Designing a nanobody against a bacterial acyl-CoA thioesterase

The starting design is a nanobody that rests its CDR2 and CDR3 loops against a bacterial acyl-CoA thioesterase. Every structure and outcome here is a computer prediction, and none comes from an assay.

Target sequence: MAVSEYRLRRRVQFYETDAAGIVHFSWFFRYMEEAEHALWREAGLSIHPPGAVIGWPRVAASFDFNRALRFEDEFEVRLRIADMTRRIIRYSCLLTKDEEQIATGTMTIACVRKGPTMRAIDIPDEIAKRLRADD

Starting nanobody: EVQLQASGGGLVQPGGSLRLSCAASGIIVSRYSNSWYRQAPGKQREVVATILRDGFTIYQDSVEGRFTISRDMAKNTVYLQMNSLKPEDTAVYFCNAYSYRRKKEDYWGQGTQVTVSS

Residues are numbered sequentially along each chain, without an antibody numbering scheme. CDR2 lies across target strands carrying A60, D83, I88, R90 and T108. CDR3 meets the target's loop at T85 and R86 and its C-terminal tail, while the binder's framework residue Y37 hydrogen-bonds to that same R86. Each round mutates the current lead, initially this design, and is judged against it.

What does R53H do in CDR2? The design ranks far worse. The binder's R53 lies against target D83, bonds to it through its own backbone and reaches the backbone of target D134. With histidine, no reliable binding pose emerges. A shorter, mostly neutral side chain probably cannot replace arginine in this acidic spot.

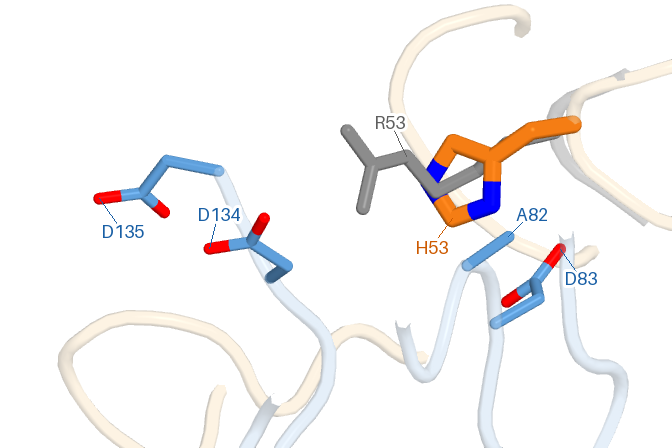
R53H near target A82, D83, D134 and D135, with the old side chain gray, the new one orange and target residues blue. Each close-up shows one of several predicted models, with close polar atoms joined by dashes; the description keeps to bonds found in a majority of the models.

How does R53Y+Y98Q+D106P fare? It ranks much worse, and its placement on the target is uncertain. Besides R53, it replaces CDR3's Y98, which rests on target T85 and R86, and D106, which forms a salt bridge with R86. The blame cannot be divided, and the starting design stays.

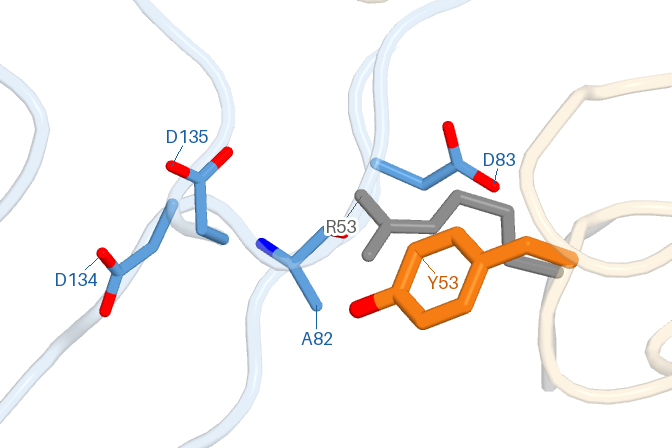
R53Y, overlaid on the earlier pose, near target A82, D83, D134 and D135.

What happens with Y98E? The modelled interaction gets far stronger. Where tyrosine simply leans on target T85 and R86, glutamate keeps the T85 contact, hydrogen-bonds to R86's backbone and forms a salt bridge with its side chain. The binder's Y100 also shifts from target A128 onto T85 and R86. Pairing an acid with that arginine likely drives the gain, and this becomes the current lead.

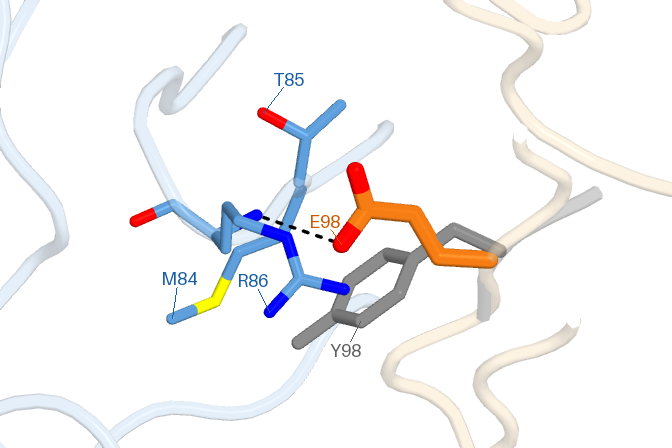
Y98E beside target M84, T85 and R86.

What about E98W at the same position? The ranking is far worse. Tryptophan touches target T85 and R86 but gives up the salt bridge and backbone bond, and binder Y100 loses its hold on target M84, T85 and R86. A new salt bridge from binder R101 to target D135 does not compensate. Charge appears to matter more here than aromatic surface, so E98 stays.

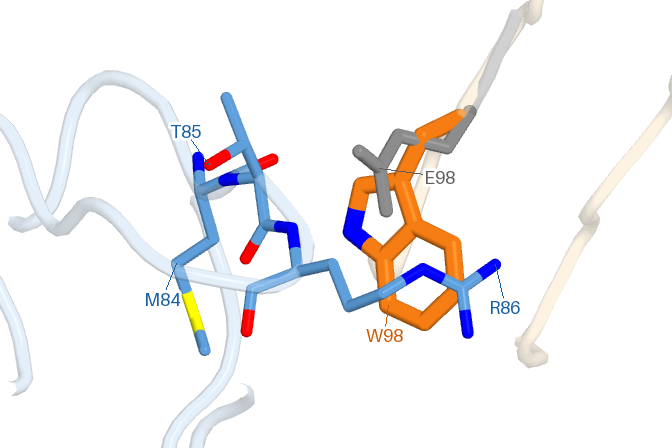
E98W beside target M84, T85 and R86.

How does CDR2 take R53P+F56D? The modelled interaction becomes much weaker. In the current lead, R53 has a salt bridge with target D83 and hydrogen bonds to A82 and D83; proline, lacking both charge and a backbone NH, merely touches D83. F56 covers target A60, R90 and T108, whereas aspartate meets only R90, albeit with a salt bridge. Either loss could explain the result, and the pair is discarded.

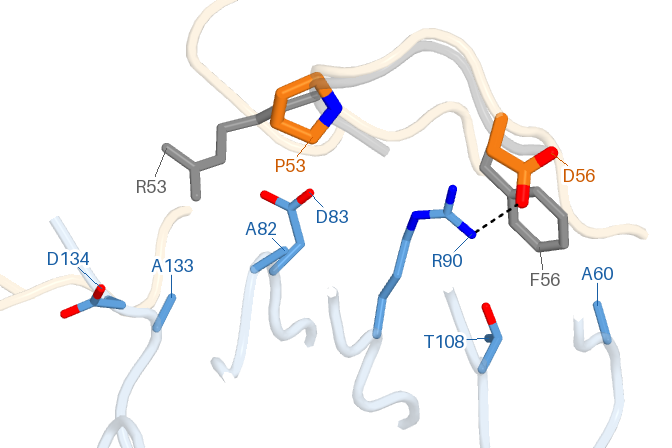
R53P+F56D among target A60, A82, D83, R90, T108, A133 and D134.

Where does R53K leave the design? It ranks worse. Lysine preserves the salt bridge and backbone bond with target D83 but misses the backbone of A82, and binder R101 slips off target A133. Positive charge seems to do part of the job, with arginine's broader hydrogen-bonding head doing the rest. R53 is retained.

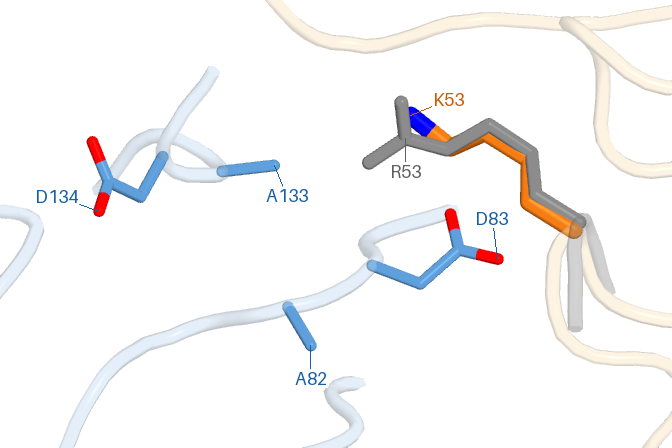
R53K near target A82, D83, A133 and D134.

What comes of L52I+R53Y+I58S? This variant ranks far worse and has no dependable pose. It replaces R53 along with CDR2's L52, which contacts target D83 and R90, and I58, which contacts target I88. Losing the arginine is a plausible cause, but the others may contribute. None is kept.

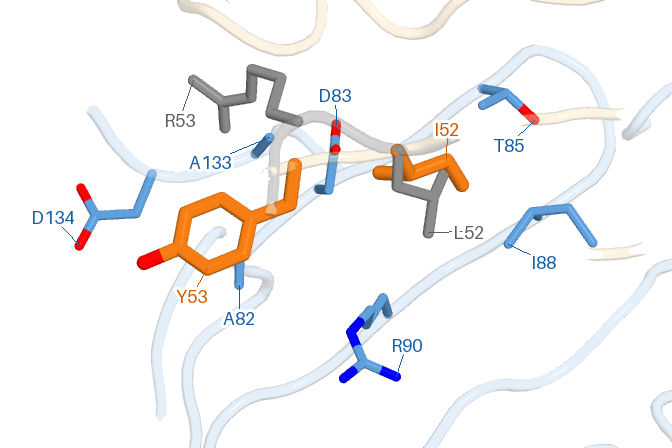
R53Y+L52I, overlaid on the earlier pose, near target A82, D83, T85, I88, R90, A133 and D134.

What is the effect of F56Y+R102G? The modelled interaction strengthens. Tyrosine covers target A60, R90 and T108 just as phenylalanine does. In CDR3, glycine gives up R102's salt bridge with target D135 and only grazes target R132, while S33 in CDR1 gains a hydrogen bond to the backbone of target M84. This round cannot apportion the credit, and both mutations enter the current lead.

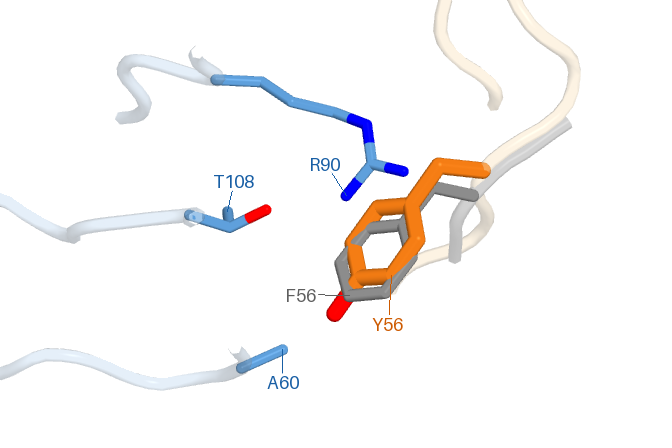
F56Y against target A60, R90 and T108.

And the reversal G102R on its own? It ranks worse. The salt bridge with target D135 returns, but binder S33 loses its bond to target M84. Glycine therefore helps in this setting, perhaps by letting the loops settle differently, and it stays.

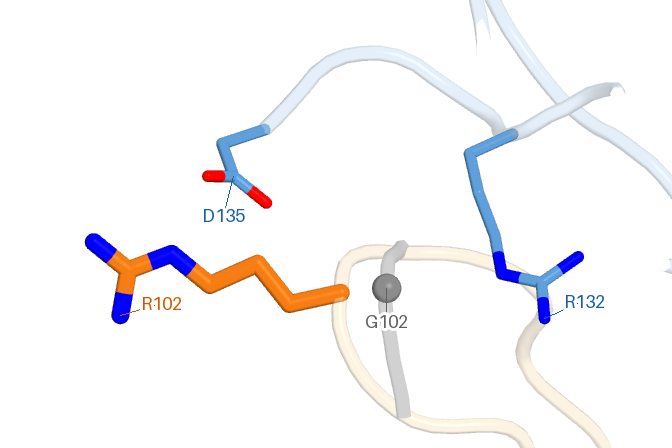
G102R near target R132 and D135.

How does CDR3 respond to N96F+Y100F+D106N? The modelled interaction weakens sharply. F96 presses on target R86, which asparagine only brushes. F100 keeps target M84 and T85 but loses R86 and the backbone bond to A133. Neutral N106 has no lasting contact, and the salt bridges from both positions 106 and 98 to target R86 disappear. Leaving that arginine without acidic partners is a likely cost, though no mutation is isolated. The set is dropped.

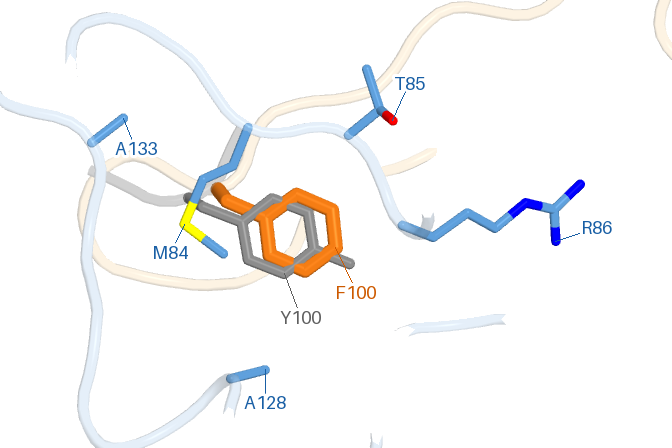
Y100F near target M84, T85, R86, A128 and A133.

What does K104Y do in CDR3? The ranking is about the same. Lysine skims target A128 and K129, while tyrosine hydrogen-bonds to target R86, and binder Y100 and G102 gain contacts with target R132. These additions bring no clear predicted benefit, so the current lead keeps K104.

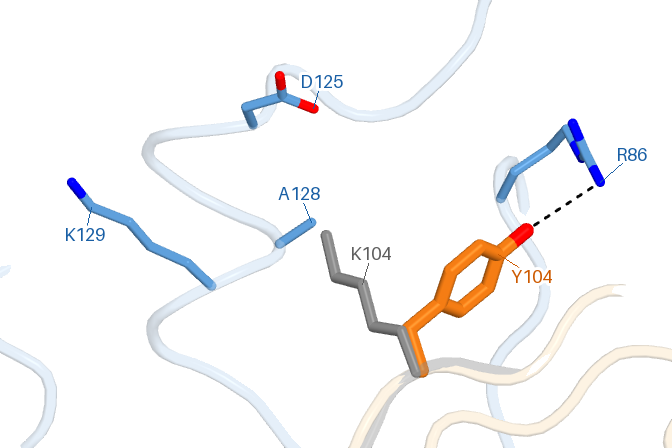
K104Y near target R86, D125, A128 and K129.

What follows from Y56F+I58F? The design ranks worse. Position 56 keeps its target partners, F58 adds target V59 to the I88 contact, and framework V47 now meets target R87. The contacts do not explain the decline, although the bulkier ring at 58 may fit less comfortably. Neither mutation is adopted.

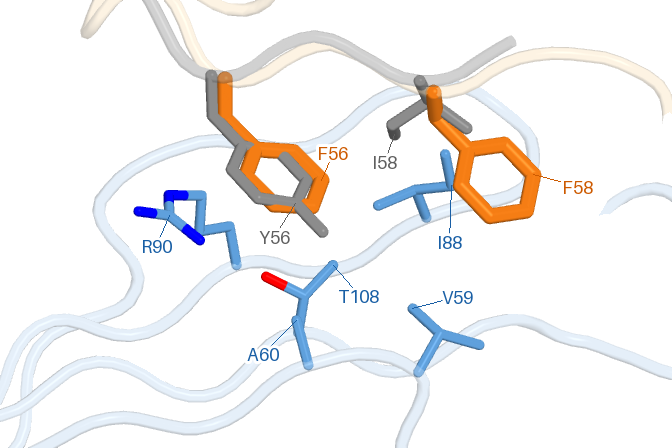
Y56F+I58F against target V59, A60, I88, R90 and T108.

How about Y56I? The modelled interaction gets far weaker. Isoleucine touches target R90 but no longer reaches A60 or T108, and the bonds from binder S33 to target M84 and binder R53 to target D134 vanish. This patch of strands seems to need a broad, flat ring, so tyrosine remains.

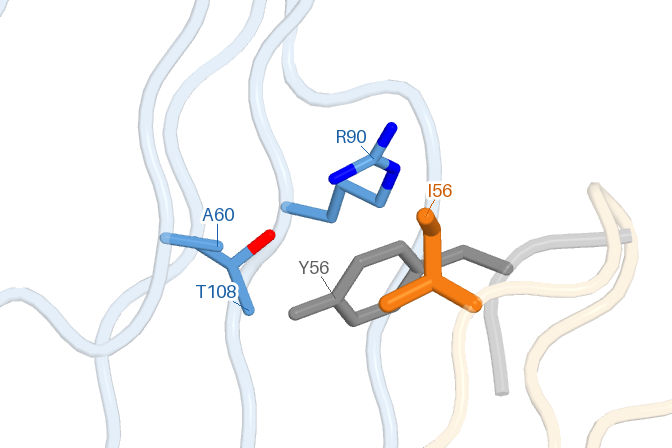
Y56I against target A60, R90 and T108.

What does Y56F+K103G change? The ranking hardly moves, and the current lead stands. Phenylalanine covers the same target residues as tyrosine, and CDR3 position 103 makes no consistent contact before or after, although binder S33 loses its bond to target M84. The tyrosine hydroxyl looks dispensable, which points to I58F as the likelier problem in the earlier pair.

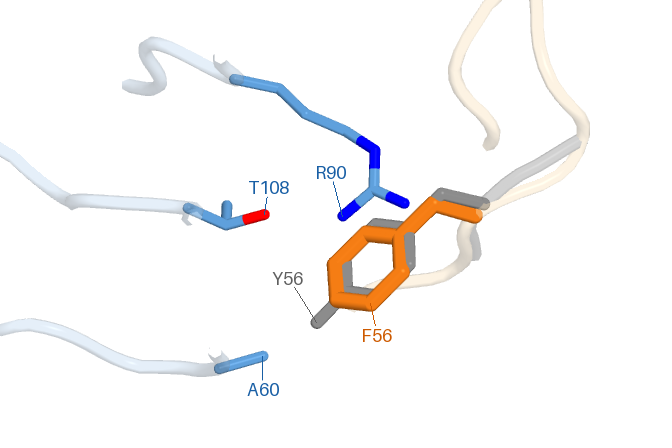
Y56F against target A60, R90 and T108.

How does S33A+Y56F+G102R turn out? It ranks better and becomes the current lead. Alanine trades serine's hydrogen bonds to target D83 and M84 for light contact with D83, M84 and T85. F56 keeps the same footprint, and R102 forms a salt bridge with target D135 while lying against the like-charged target R132. The reversions leave S33A as the only difference from the earlier Y98E lead, which suggests that alanine supplies the gain, though the contacts do not show why.

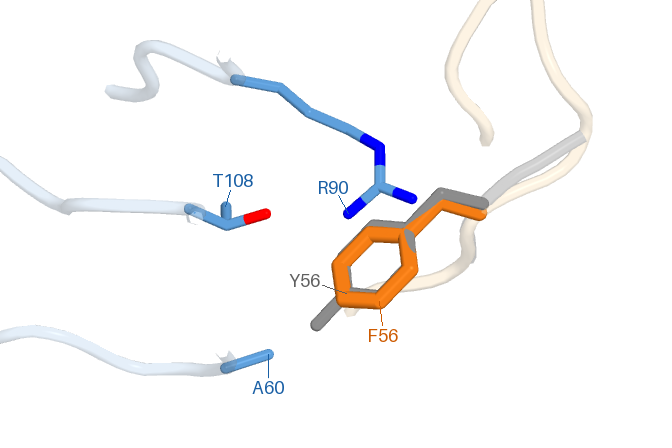
Y56F against target A60, R90 and T108.

What happens with R101W in CDR3? The modelled interaction is much weaker. Arginine lies along target A133, D134 and D135, whereas tryptophan sits against M84, R132 and A133, away from the acidic tip. The hydrogen bonds from binder Y37 to target R86 and binder Y100 to target A133 also go. The bulky, neutral ring probably suits this tail poorly and disturbs its neighbours. R101 stays.

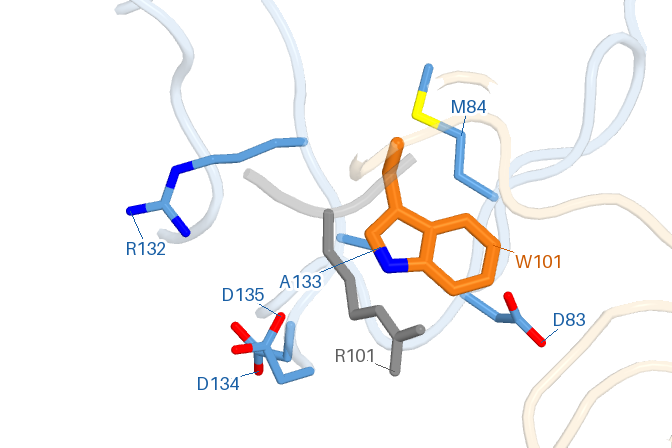
R101W among target D83, M84, R132, A133, D134 and D135.

And D54P+R101K? It ranks far worse, with no trustworthy pose. Proline removes CDR2's salt bridge from D54 to target R90 and may distort the loop, while lysine keeps the charge at 101 but changes its shape. Their effects cannot be separated, and neither is carried forward.

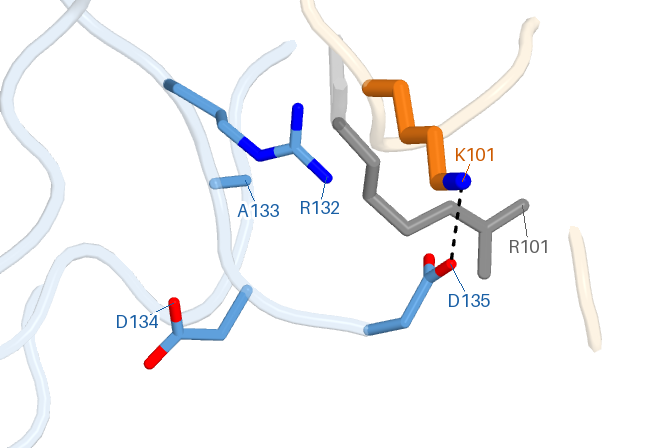
R101K near target R132, A133, D134 and D135.

The best design overall is the lead from the S33A+Y56F+G102R round, which differs from the start only by S33A+Y98E. It ranks far better than the starting nanobody, and its interface is predicted with confidence.

Final nanobody: EVQLQASGGGLVQPGGSLRLSCAASGIIVSRYANSWYRQAPGKQREVVATILRDGFTIYQDSVEGRFTISRDMAKNTVYLQMNSLKPEDTAVYFCNAESYRRKKEDYWGQGTQVTVSS

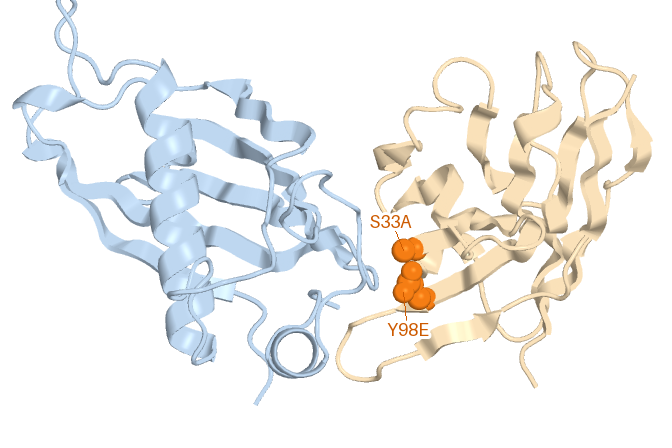
The whole final complex, with the target pale blue, the binder pale orange and side chains that differ from the start as orange spheres.

So what does this target want from a binder? The predictions favor matched charges around an aromatic contact. Target R86 is best met by glutamate at binder position 98, supported by D106 and Y37, with Y100 lying along the same target loop. Target D83 calls for arginine at 53, and the acidic tail prefers arginine to tryptophan at 101. Target A60, R90 and T108 suit phenylalanine or tyrosine at 56, flanked by L52, I58 and the D54 salt bridge to R90, although those flanking residues are never tested singly. Alanine appears preferable at 33, while the choice at 102 seems to depend on the surrounding sequence.

The predictions argue against replacing R53, even with lysine, putting large aromatics at 98 or 101, removing the ring at 56 and, less certainly, enlarging 58. Extra contacts alone are no guarantee of stronger predicted binding.